# Reading a minibinder's interface with a Tn5 transposase dimerisation domain

The target was a transposase Tn5 dimerisation domain-containing protein from a Planctomycetia bacterium.

Target sequence: MAIDMIIAWRIHYLTTLGQETPDVPCTVYFSDSEWKALTTFANKVKEPPDLPPSLNDAVRLLGKLGGHLGRRGDGHPGSEVLWRGMSRLADIEVAYELYTT

Starting minibinder, 72 residues: QSFAARTFDSLQLKDPRLRRLVEAYLEFADEQLRRVVAAAPGKAARLREIYESFVREFGAEARRIDEEIMAQ

The two are predicted to dock like this:
């Protein structure tokens, strides 16, 4: 119950900021470890980019991490997919920090 | 003291786990406002409106959940 509320409101806030300020760096919302884990795992590459993606791009990557299968269109990811992506990112970030300290 | 901190103080949440989670998340919202306003200063007023609306709605939901917990 309480954890579900926090996740739902994180998604709500993230989505609103991504629409209002799409071009700001994603570091306004994501920590350095979070956006680096996000970019490497969503894009299946070994290294993150030198600069953080935009907030809008980070939202799209989060949706991709949450289960954008080739069956969906190219529109903005829905709240359920973003929820799964956020949960997966939390798990990936823990592993990333353990191996990159 | 920020709007989120004043809101948290006014909520008087009774469940200790909920209180901790809500406090942590409202502190997160304060940091997010600071960062996004620094990145887009021309939208500061709009971003503050979004933040305050979010804090009010989040606080109201937290109070409803606290009441449900205490009713059980």
């Amino acid at each position: 119950m309480a954890i579900d509320m926090i996740i739902a409101w994180r998604i709500h806030y993230l989505t609103t900021l991504g629409q209002e300020t799409p071009d700001v760096p994603c570091t306004v919302y994501f920590s350095d470890s979070e956006w680096k884990a996000l970019t490497t795992f969503a894009n299946k590459v070994k290294e993150p980019p030198d600069l953080p993606p935009s907030l809008n791009d980070a939202v799209r990557l989060l949706g991709k991490l949450g289960g954008h299968l080739g069956r969906r269109g190219d529109g903005h990811p829905g709240s359920e997919v973003l929820w799964r992506g956020m949960s997966r990112l939390a798990d990936i970030e823990v592993a990333y920090e353990l191996y990159t300290t | 003291q920020s709007f989120a901190a004043r809101t948290f103080d006014s909520l008087q949440l009774k469940d200790p786990r909920l209180r901790r989670l809500v406090e942590a998340y409202l502190e997160f919202a304060d940091e997010q406002l600071r960062r996004v306003v620094a990145a887009a200063p021309g939208k500061a007023a709009r971003l503050r409106e979004i933040y305050e609306s979010f804090v009010r709605e989040f606080g109201a939901e937290a109070r409803r959940i606290d009441e449900e917990i205490m009713a059980q």

The site was largely helical, running from the target's M1, M5 and I6, past W9, R10 and Y13, to E20, T21, V28 and Y29. The binder covered it with helices 2 and 3 and the loop between them. All structures and binding outcomes here were computed, not measured. Each mutant was built on, and compared with, the best design so far, called the incumbent.

## V22I+L47F

The binder's V22, in helix 2, grazed target M5, while L47, in helix 3, rested on target T21. Once V22I+L47F was introduced, the predicted interaction weakened sharply. No reliable pose emerged, so contacts could not explain the loss, and neither mutation could be blamed alone.

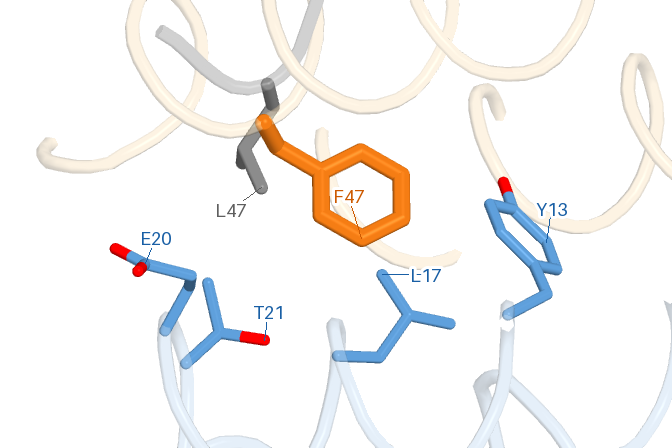
L47F near target Y13, L17, E20 and T21, with the old side chain in gray, the new one in orange and target residues in blue. These views use one predicted model apiece and draw its polar contacts as dashes; the description keeps to bonds found in a majority of the models.

## A29S+L47M

A29, in binder helix 2, only brushed target Y13, and L47 lay against target T21. Modeling suggested that, upon A29S+L47M, the binder gained affinity, making this the incumbent.

S29 packed against target Y13 and hydrogen-bonded to it through its own backbone, while M47 reached target E20 as well as T21. Flexible methionine may have fitted this partly polar patch better, but neither mutation was tested alone.

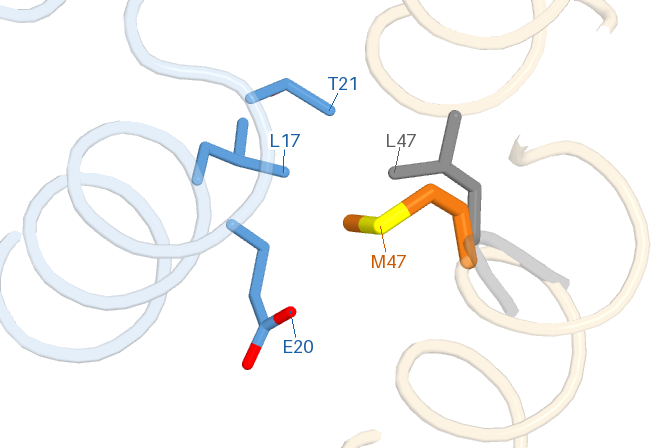
L47M beside target L17, E20 and T21.

## A62P

A62, in binder helix 3, lightly touched target M5. Of the two, the incumbent and the A62P mutant, the better predicted binder was the incumbent. Proline sat closer against M5, but binder Y25 lost a hydrogen bond to the backbone of target W9. Proline lacks the amide hydrogen a helix relies on, so distortion probably outweighed the added packing.

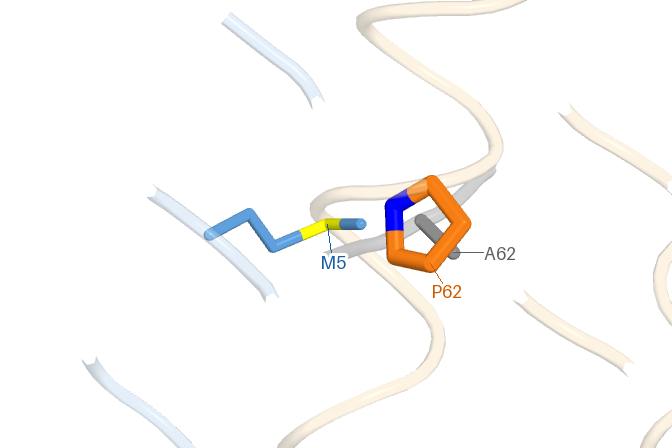
A62P next to target M5.

## F28W

F28, in binder helix 2, leaned on target R10 and Y29. Following F28W, the binder was expected to bind more tightly, and the mutation was carried forward.

Tryptophan kept both partners and added target Y13, which also gained a hydrogen bond with the backbone of binder L33 and packing from binder Y51. The larger ring likely bridged the target's tyrosines and helped seat both helices around Y13.

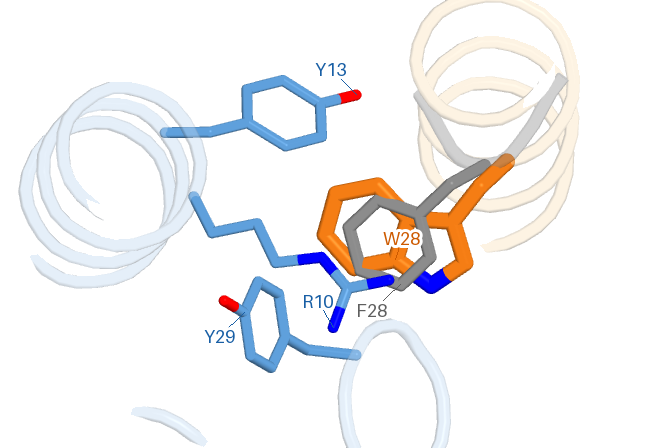
F28W among target R10, Y13 and Y29.

## E61S

E61, in binder helix 3, lay along target M5. The predicted outcome for E61S was a loss of affinity, so glutamate stayed. Serine only skimmed target M5 and W9, and binder S29 and L33 lost their hydrogen bonds to target Y13. Glutamate can pack with its methylene groups despite its charge, and serine was probably too short to substitute.

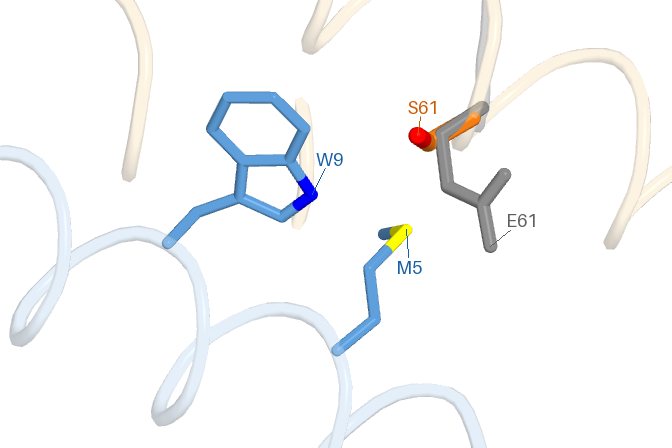
E61S with target M5 and W9.

## L21Y+Y25M

In binder helix 2, L21 contacted target A2, I3 and I6, while Y25 covered target I6, W9 and R10 and hydrogen-bonded to the W9 backbone. The modeled grip of the L21Y+Y25M mutant loosened greatly, and the pair was dropped.

Both replacements kept their packing partners, but methionine could not make tyrosine's hydrogen bond, and the binder's backbone bonds to target Y13 disappeared. Losing the phenol was a plausible cause, though extra bulk at binder position 21 could have contributed.

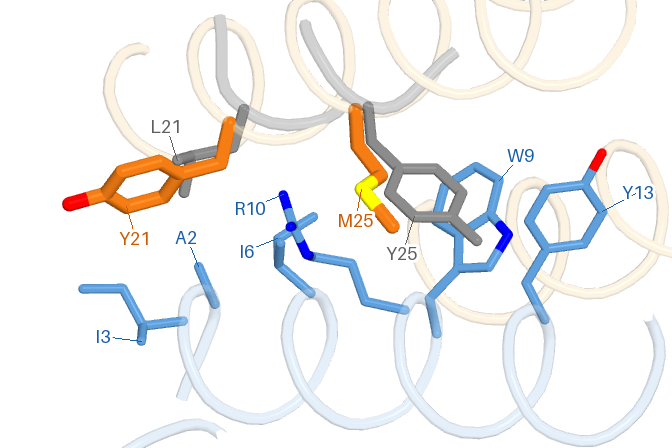
L21Y+Y25M against target A2, I3, I6, W9, R10 and Y13.

## S29F+K43E

Binder S29 held target Y13, and K43, in the binder's loop, hydrogen-bonded to the backbone of target E20. With S29F+K43E in place, the computed interaction became far weaker, and the incumbent stood.

F29 still touched target Y13, but without the hydrogen bond, and E43 lay against target V24 instead of bonding to E20. Phenylalanine may have crowded a close approach, or the new carboxylate may have been repelled by E20.

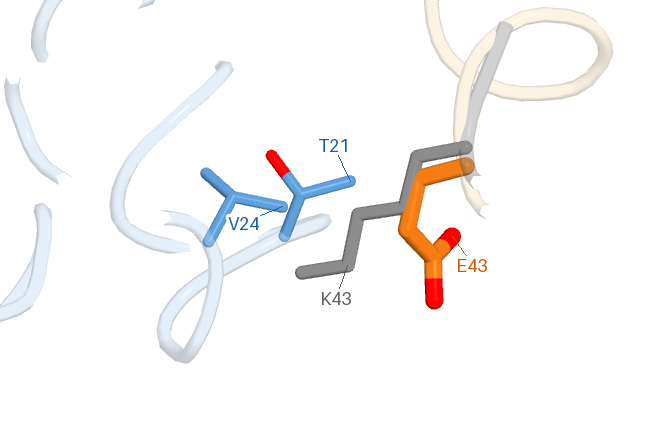
K43E near target T21 and V24, with the old binder overlaid on the new pose.

## L21M

Binder L21 sat on the hydrophobic patch formed by target A2, I3 and I6. Modeling suggested that the binder roughly retained its affinity upon L21M, and the incumbent was kept. Methionine met the same residues, so this patch apparently accepted either of these similarly sized nonpolar side chains.

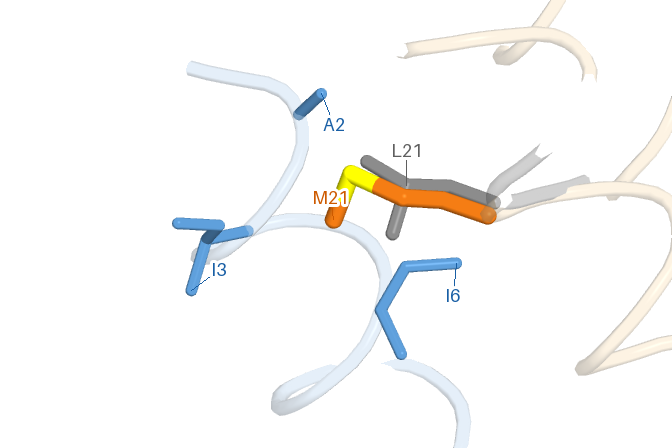
L21M against target A2, I3 and I6.

## Y25G

Binder Y25 spanned target I6, W9 and R10 and bonded to the W9 backbone. Between the incumbent and the Y25G mutant, the prediction favored the incumbent by a wide margin.

Glycine hardly reached target W9. Binder W28 and S29 picked up contacts with W9, while the backbone bonds to target Y13 broke. Removing the ring probably left a hole, and glycine's poor helix propensity may have added to the cost.

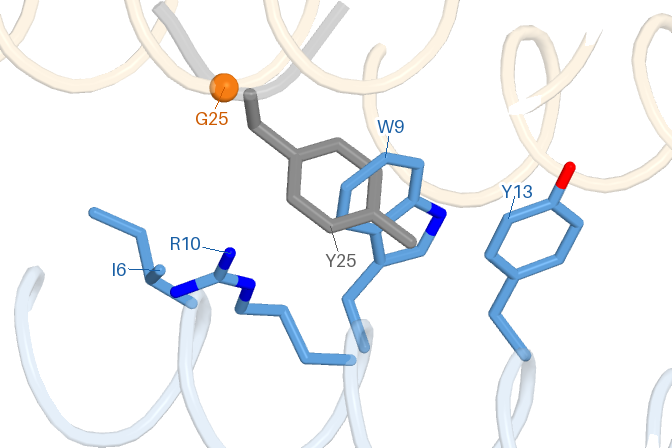
Y25G facing target I6, W9, R10 and Y13.

## R35E+Y51N

R35, in binder helix 2, hydrogen-bonded to the backbone of target T27 and touched V28. Y51, in helix 3, flanked target Y13. Following R35E+Y51N, the binder was predicted to bind much less tightly, and neither mutation was kept.

E35 still touched target V28, but a carboxylate cannot donate arginine's hydrogen bond. N51 traded packing on target Y13 for a hydrogen bond, while binder L33 lost its own bond to that tyrosine. Either mutation could have driven the loss.

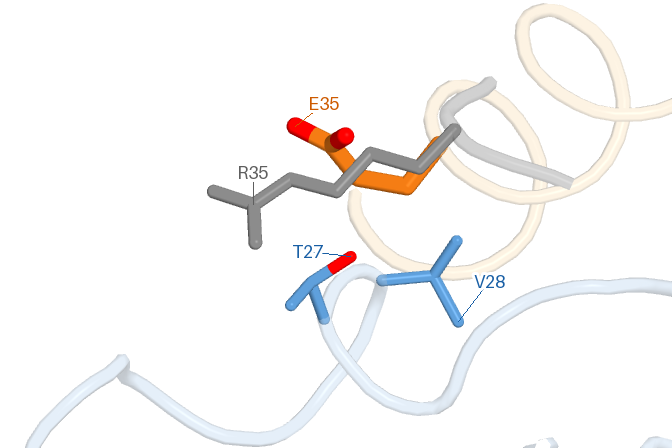
R35E beside target T27 and V28.

## F54H

F54, in binder helix 3, nestled among target W9, H12 and Y13. For F54H, the predicted outcome was a gain of affinity, and this mutant became the incumbent.

Histidine kept the same neighbors, and binder E61 gained a hydrogen bond to target W9. All three target rings carry polar groups, so a smaller, more polar aromatic may have suited them better, although its own contacts showed no clear reason.

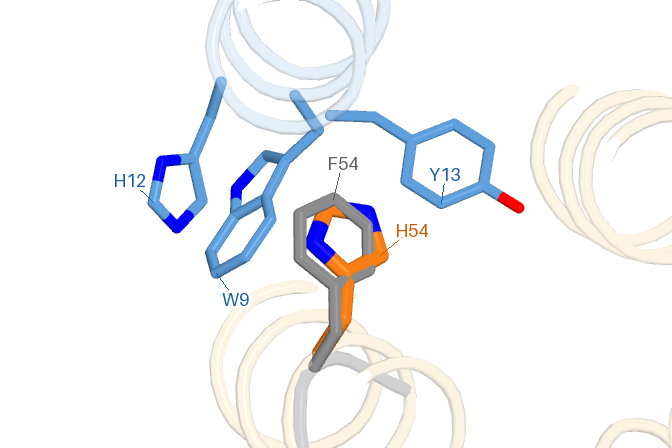
F54H among target W9, H12 and Y13.

## Q32W

Q32, in binder helix 2, rested against target Y13. The predicted grip of the Q32W mutant slackened severely, so glutamine remained.

W32 reached target R10, Y13 and Y29, the very residues binder W28 had covered. W28 lost Y13 and Y29, and binder S29 lost its hydrogen bond. The two tryptophans seemed to compete for one surface.

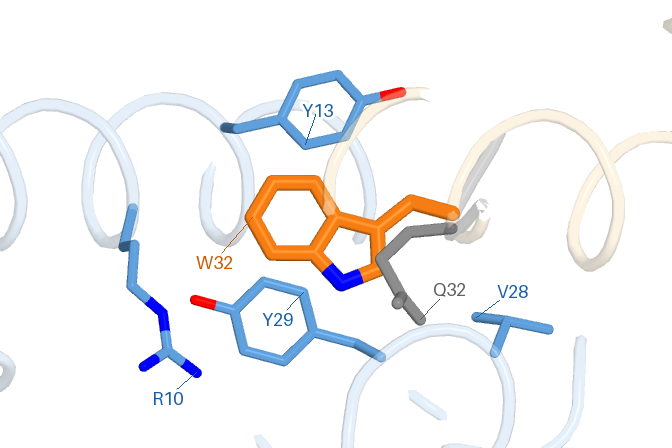
Q32W with target R10, Y13, V28 and Y29.

## V36I

V36, in binder helix 2, fitted between target L17, T21 and V28. Once V36I was introduced, the modeled interaction weakened, and valine was retained. Isoleucine kept L17 and V28 but lost T21, and binder S29 and L33 no longer bonded to target Y13. One extra carbon may have been enough to prop the helix away.

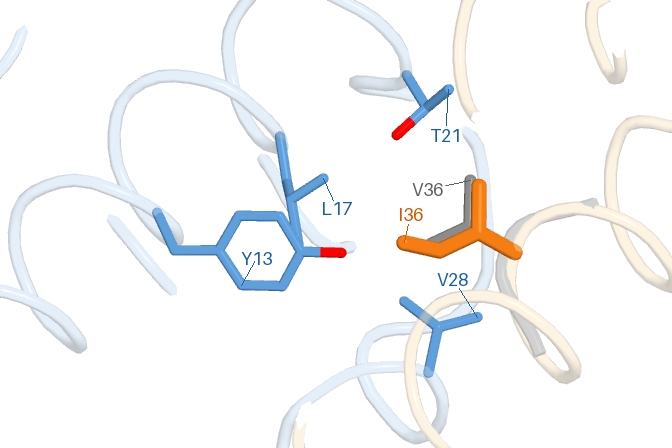
V36I near target Y13, L17, T21 and V28.

## Y25R

The ring of binder Y25 lay across target I6, W9 and R10, with a hydrogen bond to the W9 backbone. Modeling indicated a large loss of affinity upon Y25R, leaving the incumbent in place.

Arginine still touched I6 and W9, but it lost the hydrogen bond and brought a positive charge close to target R10. Repulsion likely compounded the loss of the phenol, which the methionine and glycine mutants had also lacked.

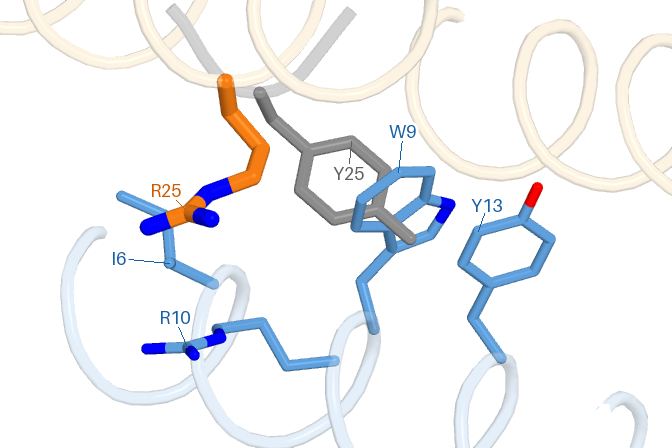
Y25R facing target I6, W9, R10 and Y13.

## W28H+Y51E

Binder W28 covered target R10, Y13 and Y29, and binder Y51 also pressed on Y13. Of the incumbent and the W28H+Y51E mutant, the stronger computed binder was the incumbent.

H28 made only glancing contact with target R10, as did E51 with target Y13, and binder S29 lost its hold on Y13. The smaller, polar side chains probably left that region undercovered, though their separate shares were unknown.

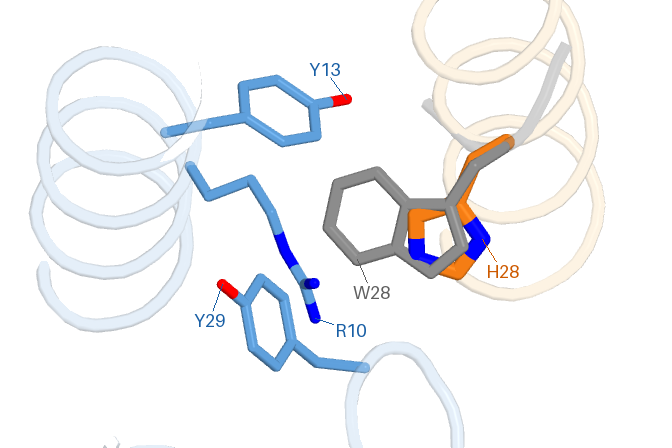
W28H with target R10, Y13 and Y29.

## F58L

F58, in binder helix 3, contacted target M5, I6 and W9. After F58L, the binder was expected to bind about as tightly as the incumbent, which stayed.

Leucine kept only W9, and binder E57 lost touch with that residue. However, binder V22 now met target W9 and binder I50 met target T16, which may have compensated.

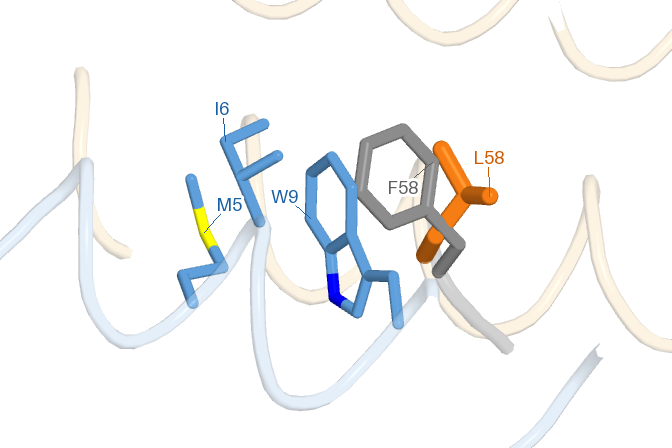
F58L beside target M5, I6 and W9.

## V36L

Binder V36 occupied the niche lined by target L17, T21 and V28. The predicted outcome for V36L was a steep loss of affinity, and the mutation was discarded.

Leucine touched target T21 and V24, leaving L17 and V28, and the backbone bonds to target Y13 broke again. Together with V36I, this suggested a valine-sized space, in which isoleucine's valine-like branching was the smaller misfit.

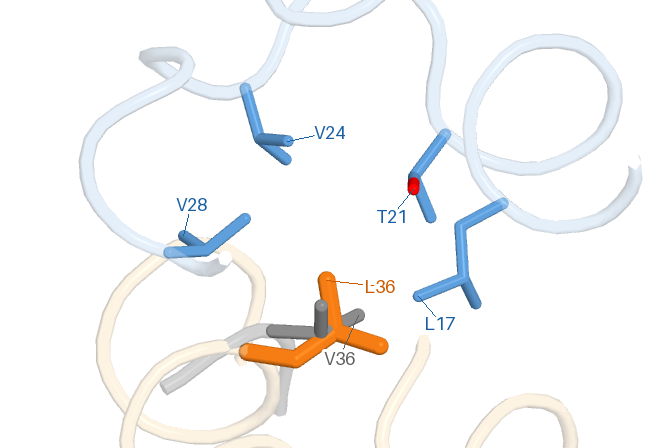
V36L among target L17, T21, V24 and V28.

## The best design and what this target wants

The best design carried F28W+A29S+L47M+F54H. It was predicted to bind far better than the starting design, with a confidently modeled interface.

Final sequence: QSFAARTFDSLQLKDPRLRRLVEAYLEWSDEQLRRVVAAAPGKAARMREIYESHVREFGAEARRIDEEIMAQ

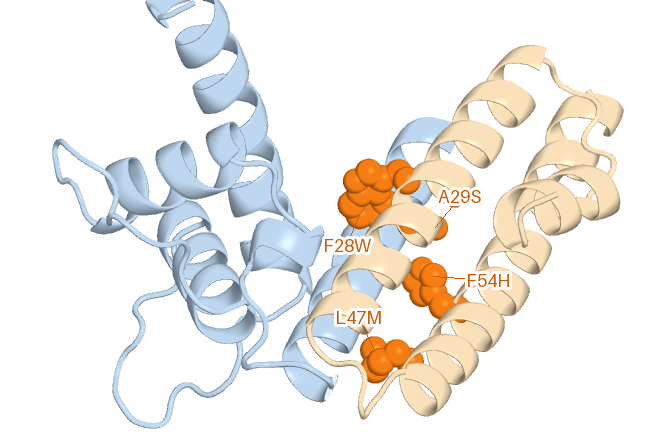
The final complex, with the target in pale blue, the binder in pale orange and side chains that differ from the start as orange spheres.

The predictions favored a binder that enclosed target W9 and Y13 with rings: tyrosine at binder position 25, tryptophan at 28 and histidine at 54. They also favored helix 2 lying close enough for the backbones of S29 and L33 to hydrogen-bond to target Y13. Most mutants with weaker predicted binding lost one or both bonds, although that could have been a symptom of poor seating as much as a cause.

Valine was the preferred fit at binder position 36, and glutamate outranked serine at 61. The binder's S29 and M47 were supported as a pair, while the case for keeping R35, K43 and Y51 rested on double mutants. Binder positions 21 and 58 each tolerated another hydrophobic side chain.

The predictions argued against added bulk at binder positions 32 and 36, proline at 62 in helix 3, and giving up the tyrosine at 25, whether for a gap or for a positive charge beside target R10.